Mutations in a nanobody modelled against a Streptosporangiales acyl carrier protein

The nanobody covered a largely helical surface of an acyl carrier protein from Streptosporangiales. Exposed leucines gave this surface a hydrophobic core, bordered by acidic residues, serines, an arginine and a histidine. All structures and effects on binding described here were computed predictions rather than measurements.

Target sequence: MSGPVDVERVVHQIICDILGQTPDELGTEQPLAAHGWDSLASLEGLAVLESELGVALDLRAFHAAHTVRQMADLVAGELTLKANTR

Starting nanobody sequence: QVQLQESGGGLVQAGGSLRLSCAASGNIYSDDVTGWYRQAPGKEREFVAGIDWDGKTRYADSVKGRFTISRDNAKNTVYLQMNSLKPEDTAVYYCAVLRLIPDDDSDPSRYWGQGTQVTVSS

Structure prediction before any mutation:
Amino acid sequence: MSGPVDVERVVHQIICDILGQTPDELGTEQPLAAHGWDSLASLEGLAVLESELGVALDLRAFHAAHTVRQMADLVAGELTLKANTR
Amino acid sequence: QVQLQESGGGLVQAGGSLRLSCAASGNIYSDDVTGWYRQAPGKEREFVAGIDWDGKTRYADSVKGRFTISRDNAKNTVYLQMNSLKPEDTAVYYCAVLRLIPDDDSDPSRYWGQGTQVTVSS
């Protein structure tokens, strides 16, 4: 039985798809800007991440993220908040 | 404060064209990005196209070669020219401005229009 969604793996694949790169070409701790991430990619990335993972991301925090790992941490944090329905 | 008003939607036959407009009121900053999103009933909202202040553009793969985003800075208006329309393009289209560097903590980071319906019949 599979466990909880592996947030980093899912985010990694989404970001790679947006950049037109494979996971081998973009490591999760490599700077996204060096791989062509810009403010326009953020427009697409924010929408895809929020829809695929069922979260609402803080735009300021998302824009400040430099790596896939940092973006995945933001998503994981939001998923934890949803789980605590209070 | 930014207010966005979409227009130009409607009913069109497959293979046809439409041009959407997004008129912005208020201040648009050089670090803001403007984009079009769409949402069909029962589906997630998806990115369609975006444009930055310098005129650089980005398109979702599903619309590349068919849609063109452009901006008229004098009119504070962004356009989406949609050619070779398919029934799969049927959706409510939303204009959005993402303010990456807001003036203060109270400013929204995202501004949305009300949406305009595009229906493509086969």

Numbering ran sequentially along each chain, without an antibody scheme. Each round was compared with the reference, the best design up to that point, and mutations were carried forward only where stated.

In round 1, Leu98→Ile in CDR3 was predicted to be deleterious. Leucine had rested against target Leu43 and Leu59, whereas isoleucine kept only the former, and binder Leu100 also lost target Leu59. The two side chains are equal in size, so branching closer to the backbone probably fitted this hydrophobic patch less well.

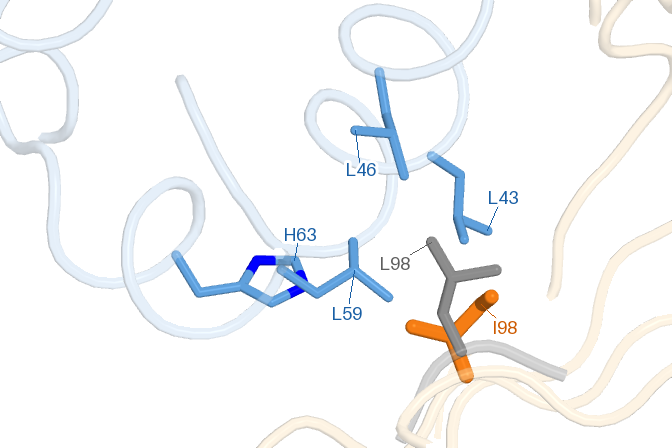
Leu98→Ile, with the old side chain in gray, the new one in orange and target Leu43, Leu46, Leu59 and His63 in blue. The close-ups each come from a single predicted structure, whose polar contacts are dashed; the text goes by what most predictions agree on, which may be fewer bonds.

Round 2 introduced Arg58→Leu in CDR2, with a strongly deleterious predicted effect. Arginine had formed a salt bridge with target Glu44, hydrogen-bonded to the backbone of target Ile18 and lain against target Leu40 and Ala41. Leucine can supply neither polar interaction, a plausible cause, although the variant could not be placed reliably on the target.

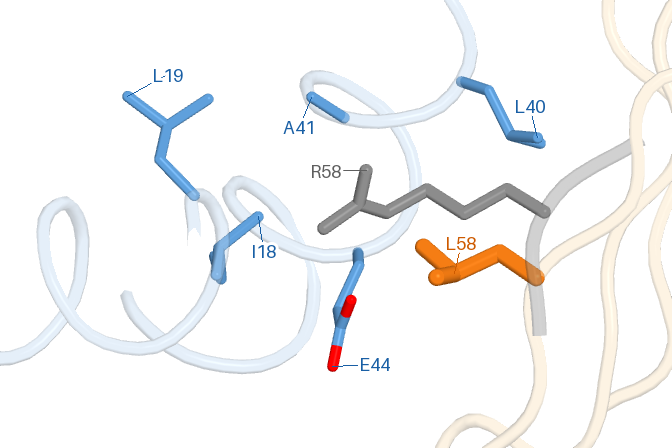
Arg58→Leu near target Ile18, Leu40, Ala41 and Glu44.

Arg58→Gly, in round 3, was predicted to be deleterious. Glycine removed both the charge that had paired with target Glu44 and the aliphatic stem available for nonpolar contact. The modelled binding position was uncertain, leaving unexplained why the penalty was smaller than with leucine.

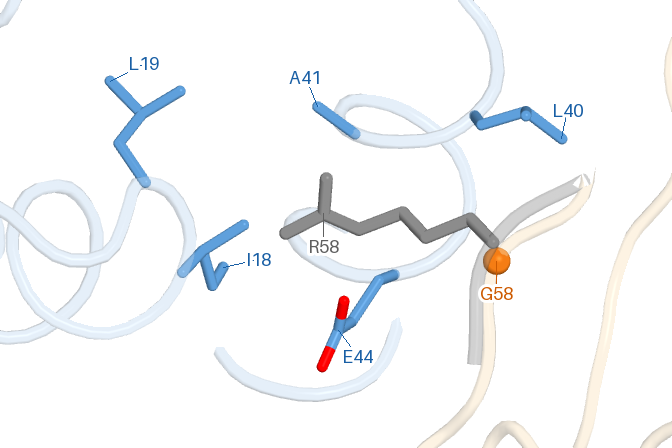
Arg58→Gly near target Ile18, Leu40, Ala41 and Glu44.

The prediction for Leu100→Tyr in round 4 was neutral. This CDR3 leucine had touched target Leu59 and His63, and tyrosine retained only the histidine. Binder Pro102 lost target Arg60 while binder Asp107 gained a salt bridge to it, suggesting that changes along the loop offset one another.

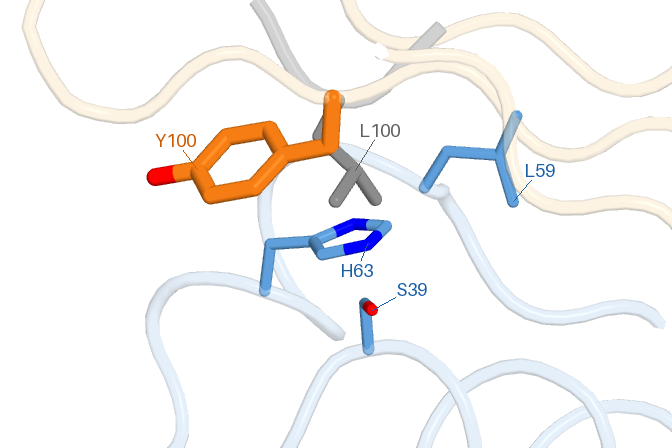
Leu100→Tyr beside target Ser39, Leu59 and His63.

In round 5, Val33→Pro in CDR1 was also predicted to be neutral. Proline preserved valine's contacts with target Ser39 and Leu43 but gave up target Leu40. Another compact, nonpolar residue apparently filled this site about as well.

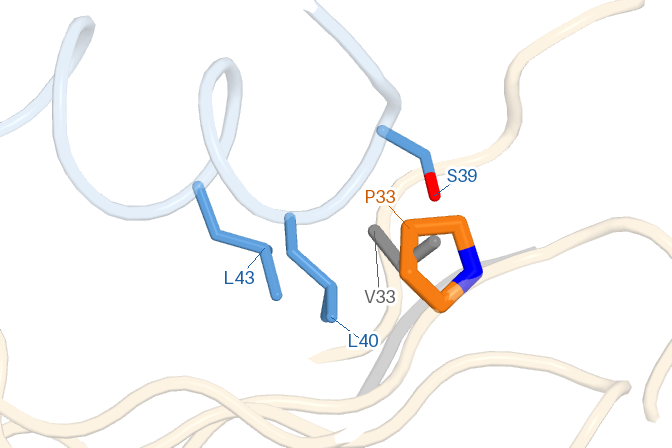
Val33→Pro beside target Ser39, Leu40 and Leu43.

Round 6 combined Ile51→Pro/Pro102→Leu, a pair predicted to be strongly deleterious. Binder Ile51 in CDR2 had only grazed target Leu40, and binder Pro102 in CDR3 had leaned on target Arg60. No dependable arrangement emerged for the variant. Adding or removing a proline changes backbone freedom and may have reshaped either loop, but the two effects were not separated.

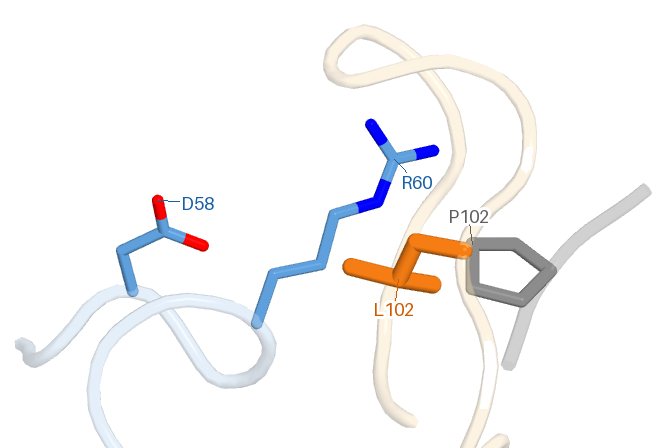
Pro102→Leu near target Asp58 and Arg60, with the variant superimposed on the earlier design's pose.

Ser109→Gly in CDR3 had a neutral predicted effect in round 7. Serine's contact with target Leu59 became marginal with glycine. Binder Leu100 lost target Leu59 and His63, but binder Leu98 and the backbone of binder Arg99 picked up that histidine, perhaps in compensation.

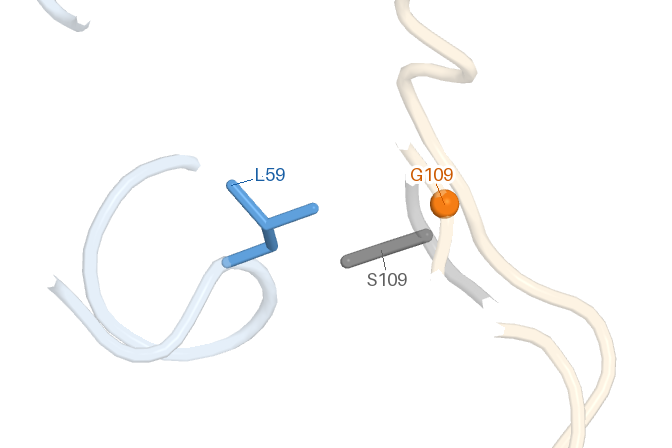
Ser109→Gly beside target Leu59.

In round 8, Arg110→Ser in CDR3 was predicted to be beneficial, and the variant became the reference. Arginine had touched target Leu46, formed a salt bridge with target Glu50 and hydrogen-bonded to the backbone of target Leu57. Serine made no persistent contact, and binder Tyr37 lost its hydrogen bond to the backbone of target Leu43. These losses did not explain the gain; possibly the long side chain had cost more to accommodate than its interactions returned.

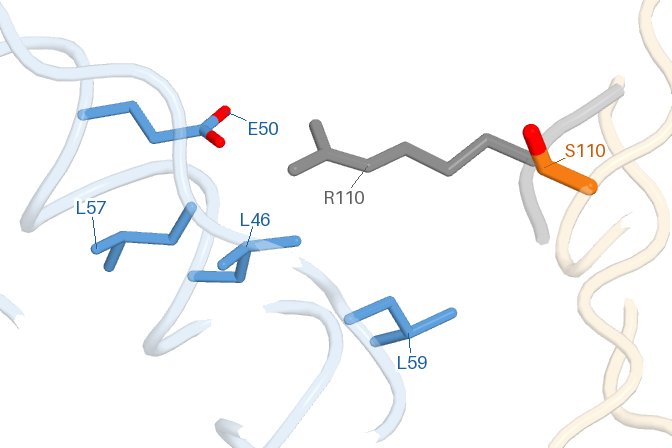
Arg110→Ser near target Leu46, Glu50, Leu57 and Leu59.

Round 9 paired Asp52→Arg/Ile101→Asp, which was predicted to be beneficial, and both mutations entered the reference. In CDR2, arginine kept aspartate's contact with target Leu40 and added a salt bridge to target Asp38. Binder Tyr37 also regained its hydrogen bond, while binder position 101 had no lasting contact before or after. Reversing a negative charge beside an acidic target residue was the likelier explanation, though neither mutation was tested alone.

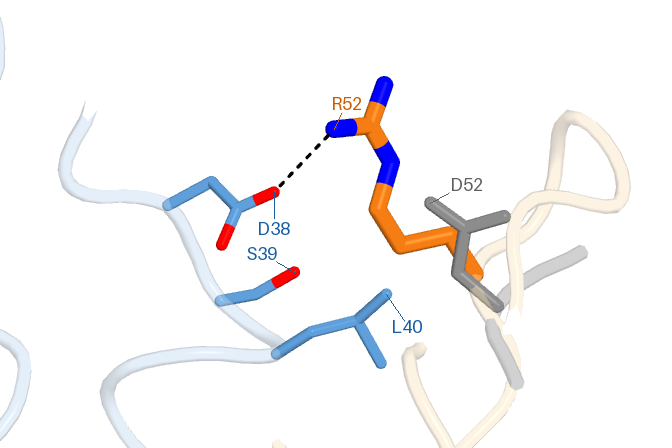
Asp52→Arg beside target Asp38, Ser39 and Leu40.

For Ser109→Thr, in round 10, the prediction was deleterious. In the current reference the serine sat against target Arg60, which threonine scarcely reached. Given the earlier tolerance of glycine, the added methyl branch may have mattered more than the weakened contact itself.

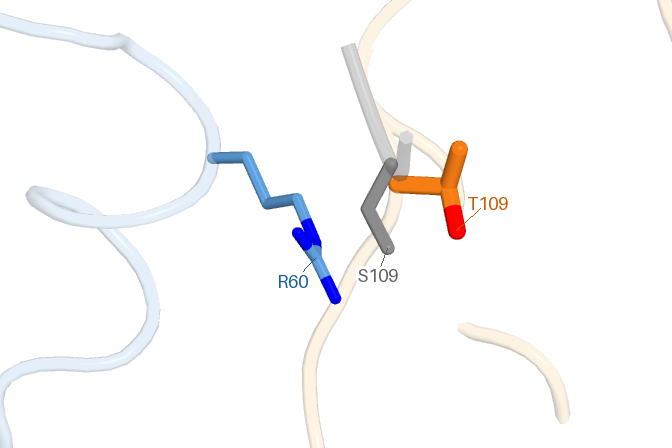
Ser109→Thr beside target Arg60.

Thr34→Val/Gly50→Met was predicted to be strongly deleterious in round 11. Both original residues, in CDR1 and CDR2 respectively, had brushed target Leu43, and the glycine also target Leu40. Valine made no stable contact, methionine met target Glu44, and the nanobody shifted, separating binder Tyr37 from target Leu43 and binder Val33 from target Ser39. Methionine's bulk may have displaced the binder, although its effect was not isolated.

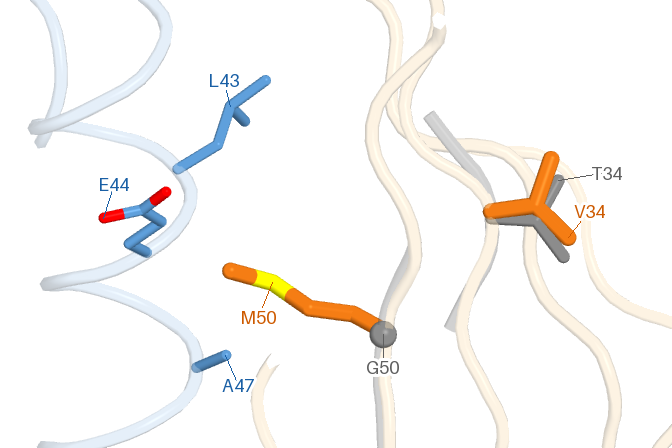
Thr34→Val/Gly50→Met near target Leu43, Glu44 and Ala47, with the old binder superimposed on the new pose.

Round 12 tested Leu98→Phe, which was predicted to be neutral. Leucine had contacted target Leu59 and His63 in this reference, while phenylalanine engaged target Leu43 and Leu59. New CDR3 hydrogen bonds to target His63 accompanied losses that included the salt bridge from binder Arg45 to target Glu50. Unlike isoleucine, phenylalanine still reached target Leu59, which may explain why it was tolerated.

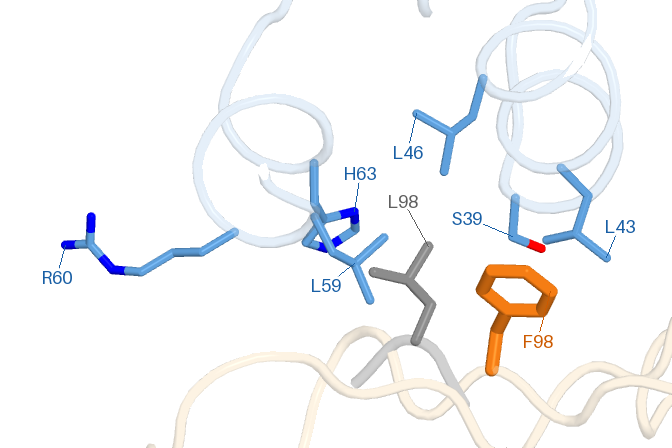
Leu98→Phe among target residues including Leu43, Leu59 and His63.

In round 13, Arg58→Leu was applied to the updated reference and was again predicted to be strongly deleterious. This time the complex could be interpreted: leucine still touched target Leu40 and Glu44, but lost target Ala41 and the salt bridge. Nonpolar contact alone thus seemed a poor substitute for charge pairing.

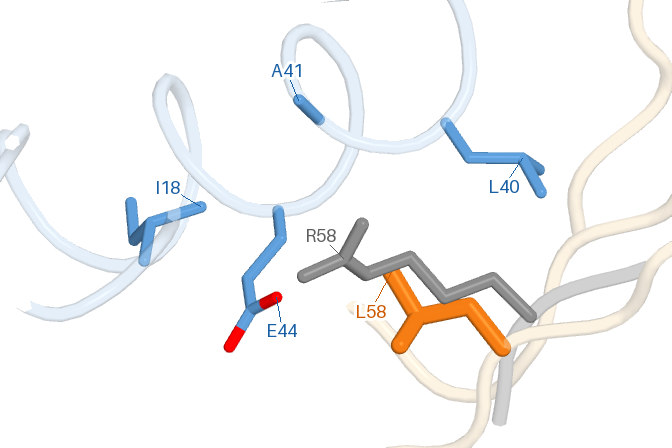
Arg58→Leu beside target Ile18, Leu40, Ala41 and Glu44.

Arg58→Asn followed in round 14 and drew a strongly deleterious prediction, with no reliable placement on the target. Asparagine can donate hydrogen bonds but is short and uncharged, so polarity without arginine's reach and charge was probably insufficient opposite target Glu44.

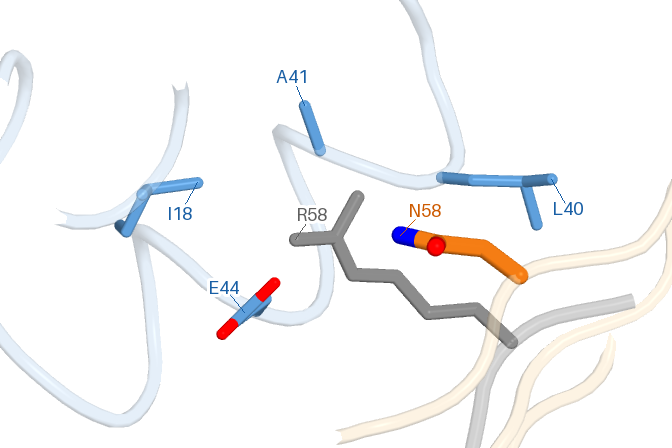
Arg58→Asn near target Ile18, Leu40, Ala41 and Glu44.

The round 15 pair, Ile51→Trp/Ser109→Tyr, was predicted to be strongly deleterious. Tryptophan, like isoleucine, only skimmed target Leu40, and tyrosine kept serine's contact with target Arg60 while adding a hydrogen bond. However, binder Leu98 exchanged target His63 for Leu43, and binder Ser110 lost a contact it had by then acquired with target Leu59. Either large ring could have distorted its loop enough to outweigh the new bond.

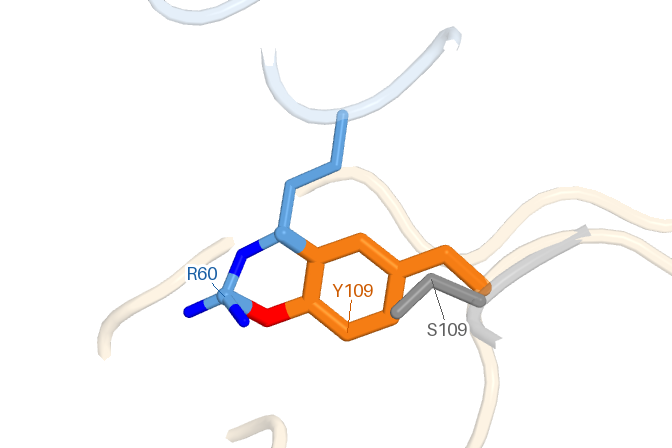
Ser109→Tyr beside target Arg60, with the old binder superimposed on the new pose.

In round 16, the predicted effect of Arg58→Thr/Ala96→Leu was strongly deleterious. Threonine could not reproduce the salt bridge to target Glu44, and leucine enlarged a CDR3 residue that had made only glancing contact with target Leu59. The variant's position remained uncertain. Losing arginine could have sufficed, judging from the single mutations, but a contribution from binder Leu96 was not excluded.

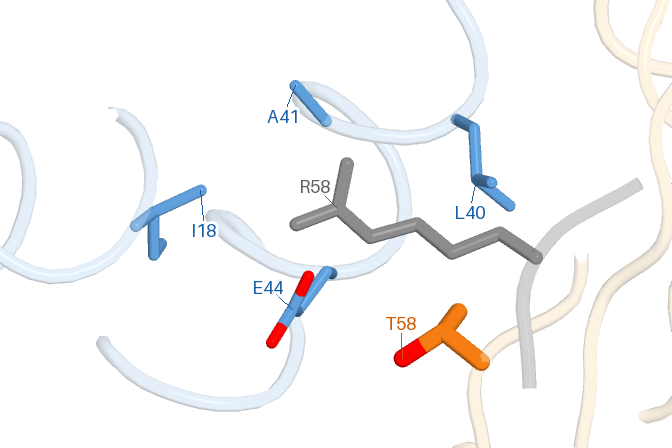
Arg58→Thr near target Ile18, Leu40, Ala41 and Glu44.

Val33→Thr, in round 17, was predicted to be beneficial and was carried into the reference. Valine had lain against target Ser39 and Leu43. Threonine kept both, added target Leu40 and hydrogen-bonded to target Ser39. Its hydroxyl likely supplied a polar partner that neither valine nor proline offered, with little change in shape.

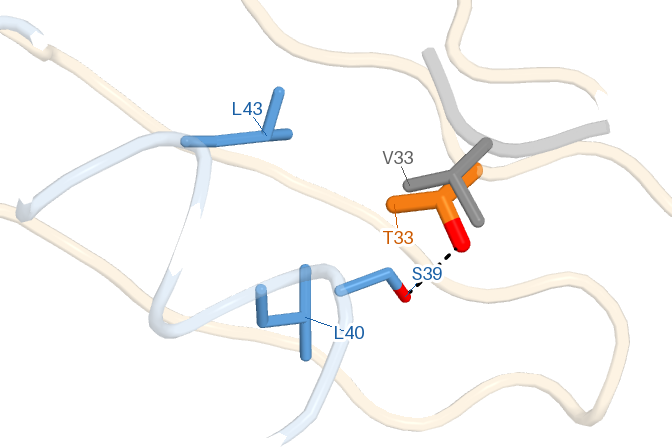
Val33→Thr beside target Ser39, Leu40 and Leu43.

Round 18 introduced Ser110→Met, which was predicted to be deleterious. Serine had contacted target Leu59 and Arg60, and methionine retained only the leucine. Some contacts formed elsewhere, but binder Arg45 lost its salt bridge to target Glu50, binder Leu98 lost target Leu59, and binder Pro108 lost target Ala64. Together with the arginine result, this suggested that a long side chain here hindered the fit of its neighbours.

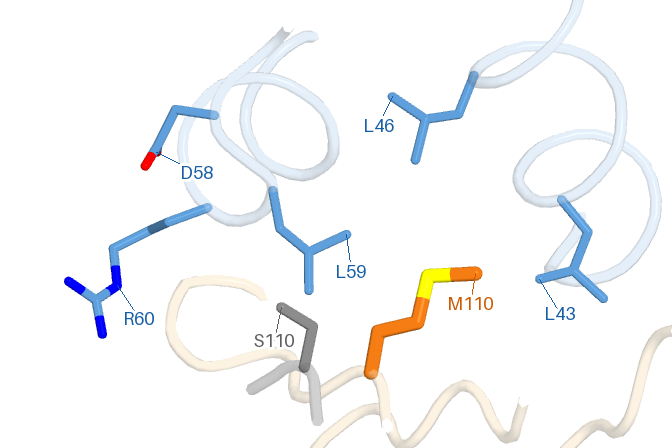
Ser110→Met among target residues including Leu46, Leu59 and Arg60.

The best design was the round 17 variant, carrying Val33→Thr/Asp52→Arg/Ile101→Asp/Arg110→Ser. Together these mutations were predicted to be strongly beneficial relative to the start, and the interface was modelled with confidence.

Final nanobody sequence: QVQLQESGGGLVQAGGSLRLSCAASGNIYSDDTTGWYRQAPGKEREFVAGIRWDGKTRYADSVKGRFTISRDNAKNTVYLQMNSLKPEDTAVYYCAVLRLDPDDDSDPSSYWGQGTQVTVSS

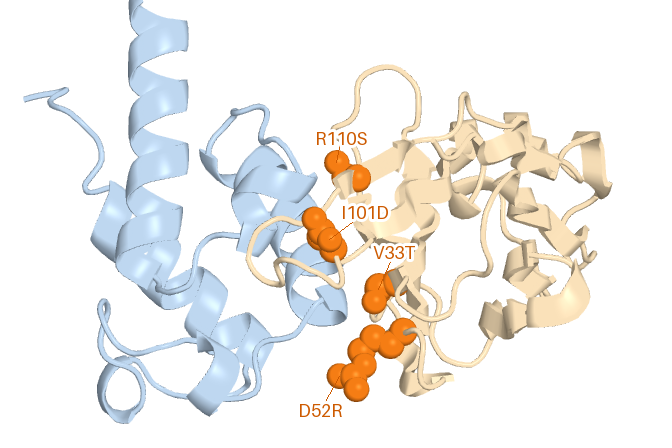
The final complex, with the target in pale blue, the binder in pale orange and side chains that differ from the start as orange spheres.

Overall, the predictions favored a binder that covered the target's leucines with nonpolar side chains and met its acidic border with positive charge. Framework Tyr37 and Phe47 of the binder covered target Leu43, and binder Trp112 covered target Leu46 and Leu59, although none was varied. Binder position 98 suited leucine or phenylalanine, both able to reach target Leu59. The clearest preference was for arginine at binder position 58, facing target Glu44 and the backbone of target Ile18. Binder Arg52, introduced together with Asp101, joined binder Lys56 at target Asp38, while binder Arg45 paired with target Glu50.

Elsewhere on the binder, the predictions favored compact residues: threonine at position 33 to hydrogen-bond with target Ser39, serine or glycine at 109, and serine at 110. They disfavored replacing binder Arg58, branching near the backbone at 98 or 109, and long side chains at 110. On the weaker evidence of paired mutations, they also argued against added bulk at binder positions 50 and 51 and against introducing or removing proline at 51 and 102, respectively.